Scientist: The target is a CoA-binding protein from a Gemmatimonadota bacterium, with this sequence: MGEVHHIAVVGLSRNLEKPARRVPSYLAAKGYDVIPVNPNAERLLGRVSSPNLESVKGTIDLVLIFRPDADAGSLIEQAVHHPEKPAIWLQTGIRSVPEVDAARAEGRTVVQDLCIFRVHRALMD

The starting design is a 94-residue minibinder: NEEEEFLEEAERELPGVFRVFRREFRRFIRKVFRLAGRDPGVLIFVRQFFRDRIERKAKREGFSRRQFRRVTEIGLRVFRRIRRRARARAAAAQ

Co-folded model of the target and the binder:
């Protein structure tokens, strides 16, 4: 497991006021390679947006999920089966206990119901 | 406590070097224990933040590349132990 640098953000928002935009913007400003995944947008954060996780090319170290609980299970399974074998992070308020347990049983790092911005900021100082 | 145990181990392996890092290392380790208690998965960031923090300090203090690697290796062993203990606590809570 290497360092986290390439972050695929599923559900990255166009709305500047939502956490689903503000948190990925923070990560991009910190130098992470933020890869937008949103089928309803052509471009986000100056990047071409991928329609789904499977179509993202290149290295993915972490899949960051801003989709509701109802969508989270399927997205976890997609990340588990992704050839890059990324870690998985479900943002604040997003849980998918059966799928999270299954992913962890396969050795995958999974965080759920926690804000990556707050964790990252705490680790910085 | 576990924090002091880890600091003592690091000081034994590289005493002069680790004395310079002691306060910063202790503060960082406290953050790690707190965050891993909430969700051990957050440890995916801990290694790179520790490396970055130690690299900046080593550059300021003029430490050699070998000294930087040794401090980093000690820290990585510490973080592996924290992760193991966090996993054990999570398993016992189920």
């Amino acid at each position: 497991m290497g360092e986290v640098h390439h972050i695929a953000v599923v559900g990255l928002s166009r709305n500047l006021e939502k956490p689903a935009r503000r948190v990925p913007s923070y990560l991009a400003a910190k130098g992470y390679d933020v890869i937008p995944v949103n089928p309803n947008a052509e471009r986000l954060l100056g990047r071409v947006s991928s329609p789904n996780l499977e179509s993202v090319k290149g290295t993915i170290d972490l899949v960051l999920i801003f989709r509701p609980d109802a969508d989270a299970g399927s997205l976890i399974e997609q990340a588990v089966h992704h050839p890059e074998k990324p870690a998985i992070w479900l943002q604040t308020g997003i849980r998918s206990v059966p799928e999270v347990d299954a992913a962890r049983a396969e050795g995958r790092t999974v965080v759920q119901d926690l804000c990556i911005f707050r964790v990252h900021r705490a680790l910085m100082d | 406590n576990e924090e002091e145990e880890f600091l003592e181990e690091a000081e034994r392996e590289l005493p002069g070097v680790f004395r310079v890092f002691r306060r910063e290392f202790r503060r960082f380790i406290r953050k790690v224990f707190r965050l891993a208690g909430r969700d051990p998965g957050v440890l995916i960031f801990v290694r790179q933040f520790f490396r970055d923090r130690i690299e900046r300090k080593a550059k300021r203090e003029g430490f050699s590349r070998r000294q930087f690697r040794r401090v980093t290796e000690i820290g990585l062993r510490v973080f592996r132990r924290i992760r193991r203990r966090a996993r054990a606590r999570a398993a016992a809570a189920q």

How does it sit on the target?

Colleague: All the structures and binding effects here come from a structure prediction model, not from laboratory measurement. From binder helix 2, F28, K31 and L35 lie against the target helix carrying V119, A122 and L123. In the binder's following loop, D39 pairs with target R104. From helix 3, V42, I44 and F45 cover a hydrophobic patch around target V4, W89, V111 and I116, while binder F49 meets target H120, L123 and M124. Binder Q48, R51 and R53 add polar contacts.

Scientist: What do R47I and R51N do together in binder helix 3?

Colleague: Predicted affinity decreases sharply. Binder R47 only grazes target M1, but R51 forms a salt bridge with target E3, which neutral asparagine cannot reproduce. That loss is a plausible cause, though the mutant cannot be placed reliably and neither mutation is isolated.

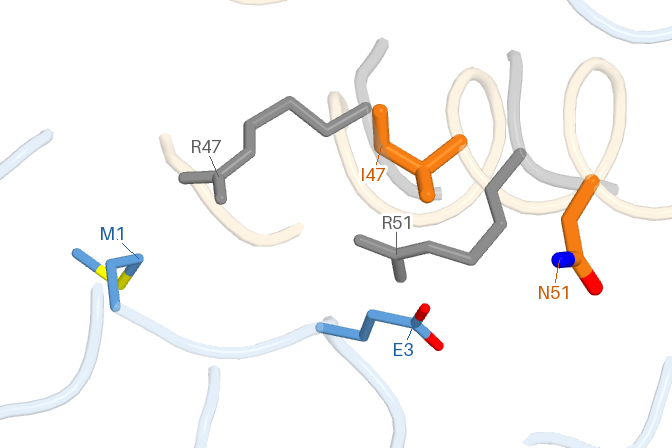
R47I and R51N laid onto the earlier pose near target M1 and E3, with old side chains gray, new ones orange and target residues blue. Only one of the repeated predictions is pictured each time, with dashes for its possible hydrogen bonds; the discussion ignores those that don't recur across predictions.

Scientist: And R27H, in binder helix 2?

Colleague: Predicted affinity is essentially unchanged, so the starting design stays. Arginine and histidine both just brush target D125. Binder F28 loses target L123, and binder R53 loses its hydrogen bonds to the target backbone, with no evident net cost.

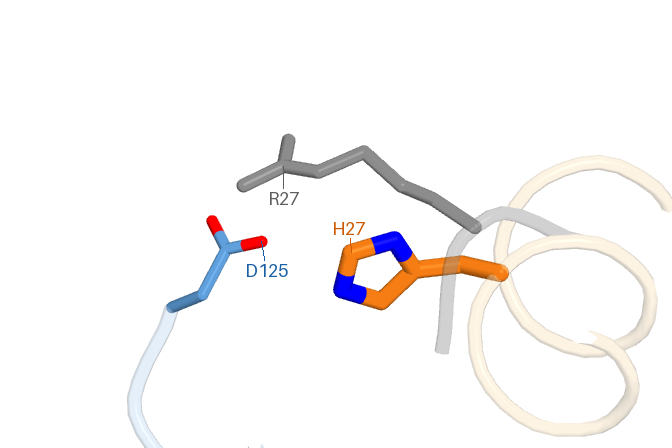
R27H beside target D125.

Scientist: What about K31L in helix 2 with F45W in helix 3?

Colleague: By the model, this mutant is far less likely to bind, and its placement is uncertain. Leucine cannot make the lysine side chain's kind of hydrogen bond to the backbone of target A122. Tryptophan may be too bulky where binder F45 fits among target V4, Y32, W89 and I116. Either could be responsible.

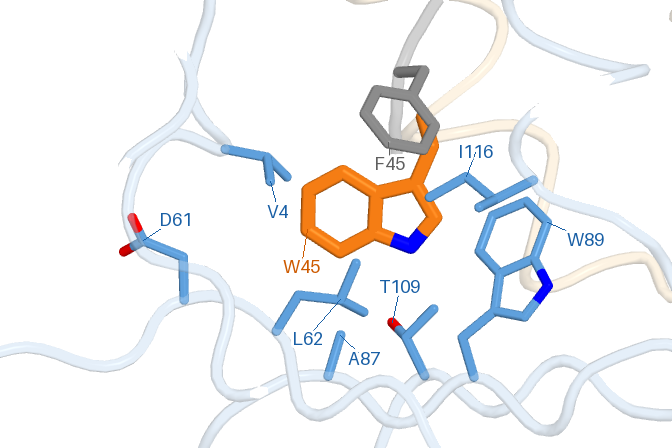
F45W with target residues including V4, L62, W89 and I116.

Scientist: How does G41H, early in binder helix 3, fare?

Colleague: It brings a large decrease in predicted affinity. The glycine skims the target strand at T109, V110 and V111, whereas the histidine mutant has no dependable pose. A ring here probably stops the helix from lying so close.

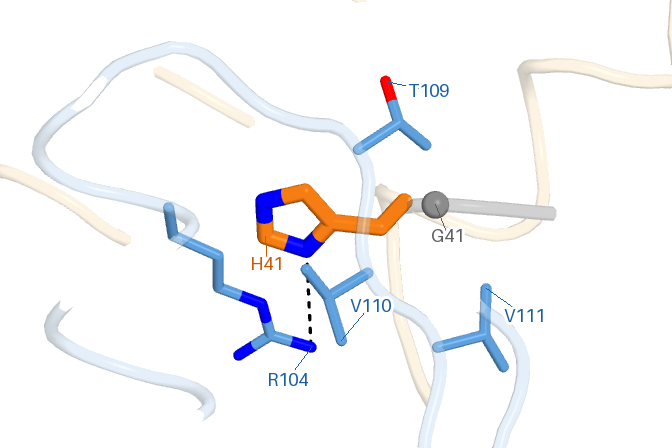
G41H near target R104, T109, V110 and V111.

Scientist: Further along that helix, what comes of Q48F with R53N?

Colleague: Binding becomes much less likely, by the model, which settles on no clear arrangement. Binder Q48 hydrogen-bonds to the backbone of target V4, and binder R53 to that of target L123 and M124. Phenylalanine lacks a polar group and asparagine has less reach, so both anchors may suffer.

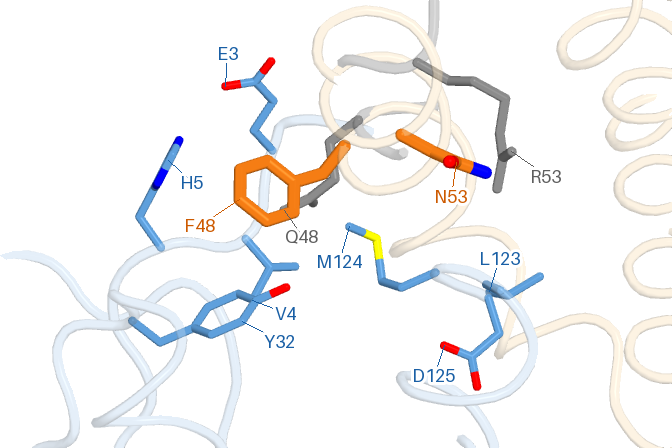
Q48F and R53N with target residues including E3, V4, L123 and M124.

Scientist: What does R27F do in helix 2?

Colleague: Predicted affinity increases, making this the best design so far. The phenylalanine rests against target D125, which arginine hardly reached. Binder K31 and V46 also gain contact with target L123, although some contacts go, including binder F28 with target L123 and binder V42 with target W89. The broad ring may help seat the end of the target's chain.

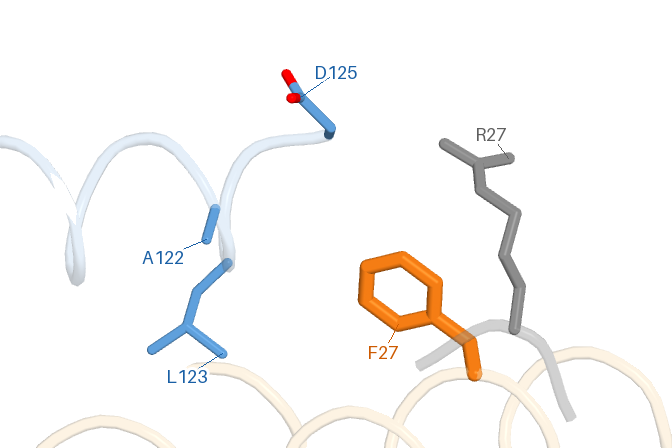
R27F beside target A122, L123 and D125.

Scientist: With F27 carried forward, what about F49A in helix 3?

Colleague: The mutant is less likely to bind, by the model. Phenylalanine spans target H120, L123 and M124, while alanine reaches only M124. Binder K31 and D39 also lose their hydrogen bonds to the target backbone, suggesting that the ring steadies the wider interface.

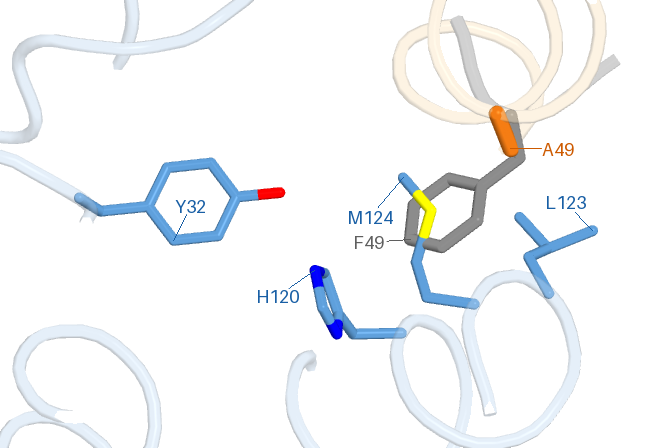
F49A with target Y32, H120, L123 and M124.

Scientist: And F45W on its own?

Colleague: Predicted affinity decreases. Tryptophan keeps target V4, Y32 and I116 but exchanges W89 for H120. The larger ring seems to fit less well toward the target's strands, so extra hydrophobic surface alone is not enough.

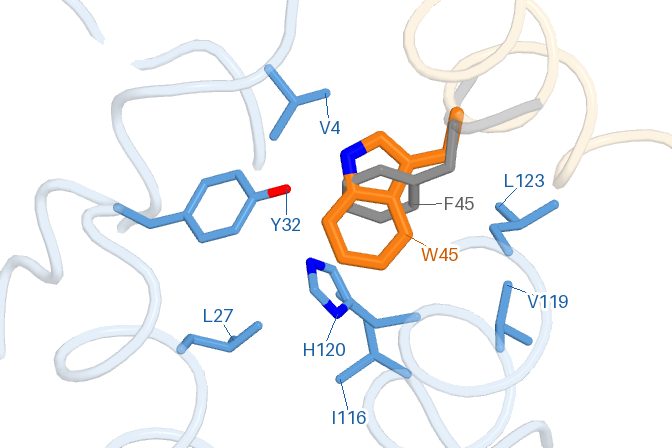
F45W among target residues including V4, Y32, I116 and H120.

Scientist: What happens with L35R in helix 2?

Colleague: Predicted affinity falls steeply. Leucine covers target V119 and L123, but arginine finds no lasting partner, and binder D39 loses its links to target R104 and Q112. A charged side chain is presumably a poor match for this nonpolar face.

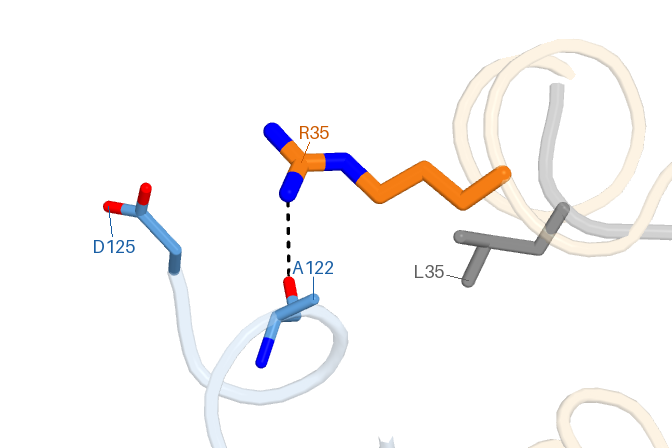
L35R near target A122 and D125, with the old binder laid onto the new pose.

Scientist: What about G41A in helix 3?

Colleague: The model makes binding far less likely. Like glycine, alanine only skims target T109, V110 and V111, but binder V42 shifts from target V111 to L114, and binder I44 loses target V4. Taken with G41H, this suggests that even a methyl group disturbs the close approach.

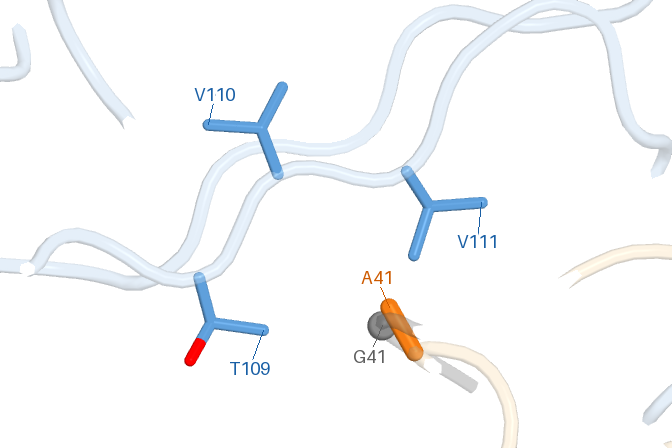
G41A opposite target T109, V110 and V111.

Scientist: How about D39E in the binder's loop, combined with F45A?

Colleague: There is a large decrease in predicted affinity, with no trustworthy pose. Glutamate keeps the charge that pairs with target R104 but holds it further out, while alanine removes the ring lying on target V4, Y32, W89 and I116. The effects cannot be separated.

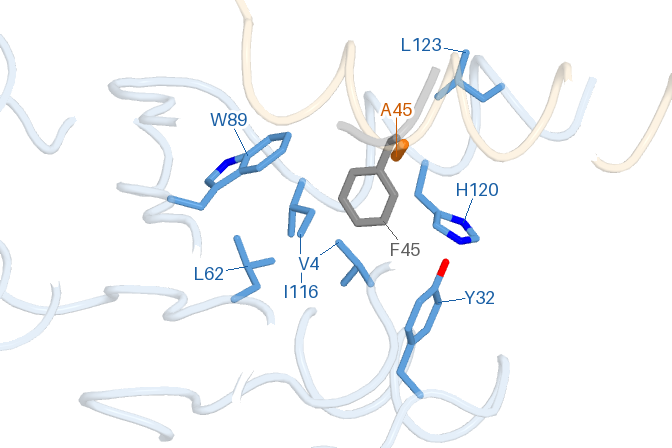
F45A laid onto the earlier pose, with target residues including V4, Y32, W89 and I116.

Scientist: Back in helix 2, what does F27L give?

Colleague: A mutant less likely to bind, by the model. Leucine makes only glancing contact with target D125, and a new hydrogen bond from binder K31 to the backbone of target L123 does not compensate. Phenylalanine's size and shape appear to matter beyond its hydrophobicity.

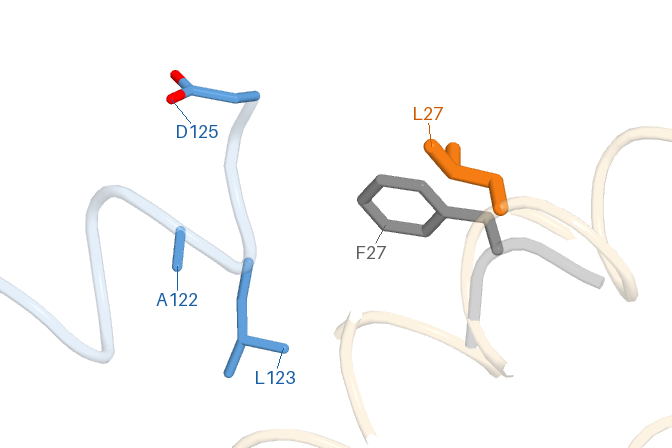
F27L beside target A122, L123 and D125.

Scientist: And D39M in the loop?

Colleague: It decreases predicted affinity. Aspartate pairs with target R104, lies on V111 and hydrogen-bonds to the Q112 backbone. Methionine instead leans on target L114, R118 and V119, while binder V42 loses target V111. The new packing apparently cannot replace a short polar anchor.

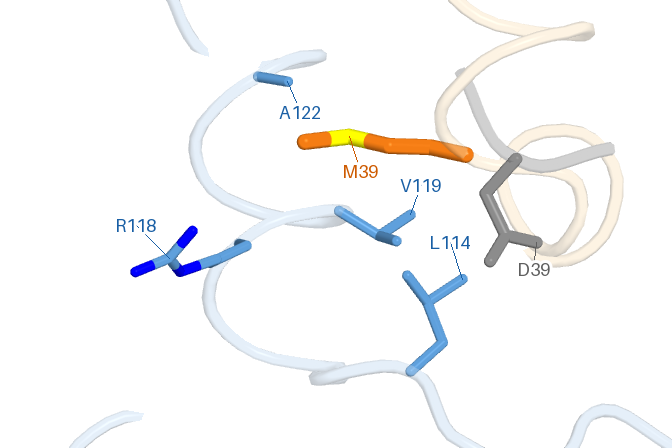
D39M near target L114, R118, V119 and A122, with the old binder laid onto the new pose.

Scientist: What follows from F27A in helix 2 plus V46Y in helix 3?

Colleague: By the model, binding is less likely. Binder F27 rests on target D125 and binder V46 on target L123, and neither replacement holds a consistent contact. Alanine may be too short and tyrosine too large, though their shares are unknown.

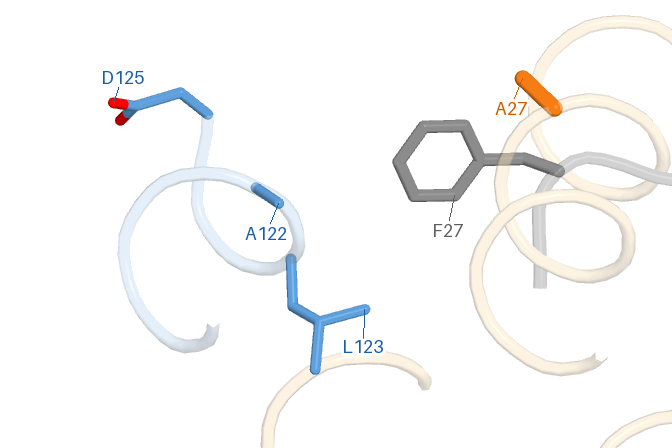
F27A with target A122, L123 and D125.

Scientist: What about F45H with R53F, both in helix 3?

Colleague: Predicted affinity decreases, and the binder sits differently, with neither new side chain staying on the target. Binder R53 is only marginally in contact beforehand, so putting polar histidine at the patch around target W89 is the likelier cause, but that is an inference.

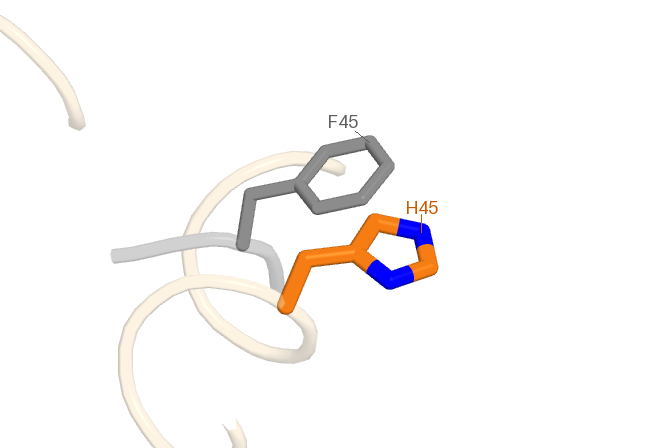
F45H with the old binder laid onto the new pose and no target residue near enough to draw.

Scientist: And V46I with D52R, in the same helix?

Colleague: This mutant is more likely to bind, by the model, and becomes the best design so far. Isoleucine keeps valine's contact with target L123 and offers slightly more nonpolar surface. Binder D52 puts a negative charge near target E3, whereas arginine forms a salt bridge with it. Turning repulsion into attraction is an appealing explanation, although either mutation may contribute.

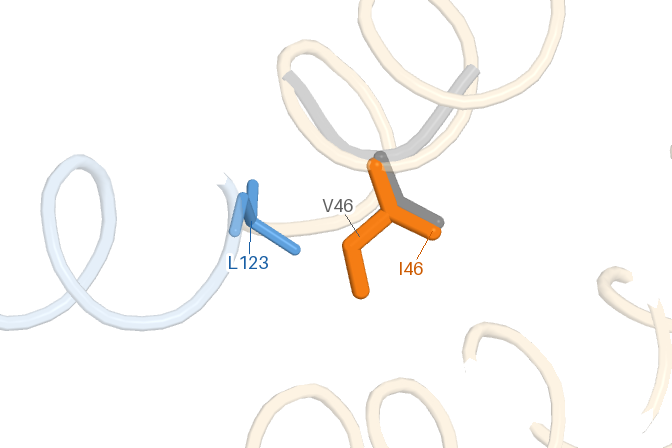
V46I beside target L123.

Scientist: Keeping both, what does D39N do in the loop?

Colleague: Predicted affinity increases, so N39 joins the best design so far. Asparagine retains the contact with target V111 and the hydrogen bond to the Q112 backbone, but gives up the R104 salt bridge. Set beside D39M, this suggests that a short polar side chain matters more than charge. The contacts do not explain the gain itself.

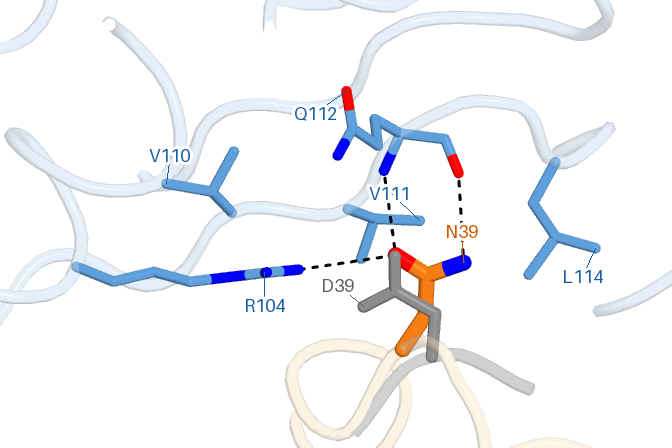
D39N with target R104, V110, V111, Q112 and L114.

Scientist: How does V42I in helix 3 compare?

Colleague: It is less likely to bind, by the model. The side chain leaves target V111 for W89 and V119, while binder L35 loses target L123 and binder F45 loses a contact it now has with target L62. The added carbon may nudge its neighbours out of place.

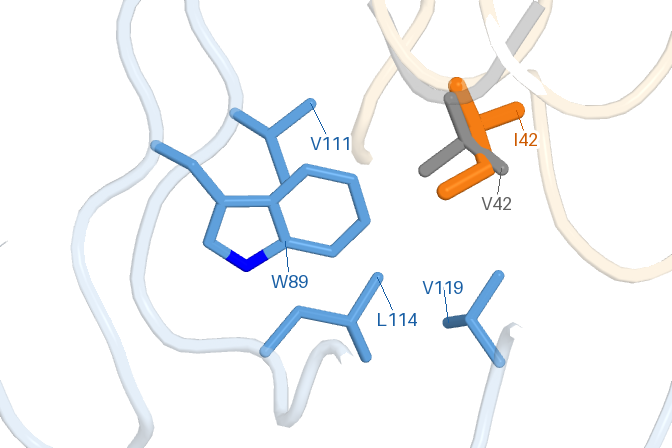
V42I among target W89, V111, L114 and V119.

Scientist: What about L35F in helix 2 together with F45L in helix 3?

Colleague: Predicted affinity increases, and both are kept. Binder L35 by now lies only on target L123, whereas phenylalanine spreads over L114, V119 and A122. Binder L45 keeps target V4, W89 and I116 but releases Y32 and L62. Binder K31, N39 and I44 also gain contact with target A122, L114 and T109, respectively. Redistributing bulk may seat the helices better, but neither mutation can be credited alone.

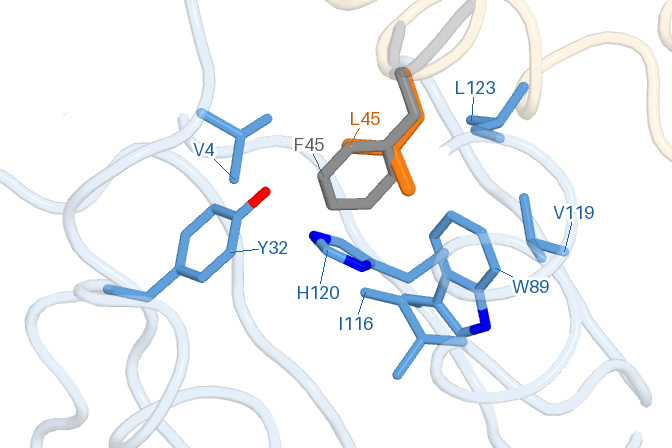
F45L with target residues including V4, Y32, W89 and I116.

Scientist: Which design is best overall?

Colleague: The one carrying R27F, L35F, D39N, F45L, V46I and D52R, which by the model is far more likely to bind than the start and has a confidently predicted interface: NEEEEFLEEAERELPGVFRVFRREFRFFIRKVFRFAGRNPGVLILIRQFFRRRIERKAKREGFSRRQFRRVTEIGLRVFRRIRRRARARAAAAQ

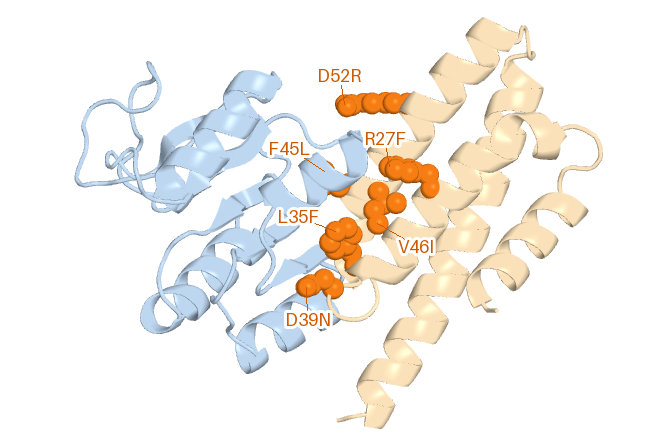
The final complex, with the target pale blue, the binder pale orange and side chains that differ from the start as orange spheres.

Scientist: So what does this target want from a binder?

Colleague: The predictions favor a closely fitted hydrophobic centre. Phenylalanines at binder positions 27, 35 and 49, with isoleucine at 46, cover the target's C-terminal helix and flanking loops. Binder V42, I44 and L45 cover target V4, W89, T109, V111 and I116, with L45 supported only alongside F35. Around that centre, they favor asparagine at binder position 39 for the backbone of target Q112, and the best design holds Q48 against the backbone of target V4 and arginines at 51 and 52 against target E3.

They argue against adding a side chain at binder G41, putting arginine at 35 or methionine at 39, shrinking the rings at 27 and 49, and enlarging 42 to isoleucine or 45 to tryptophan.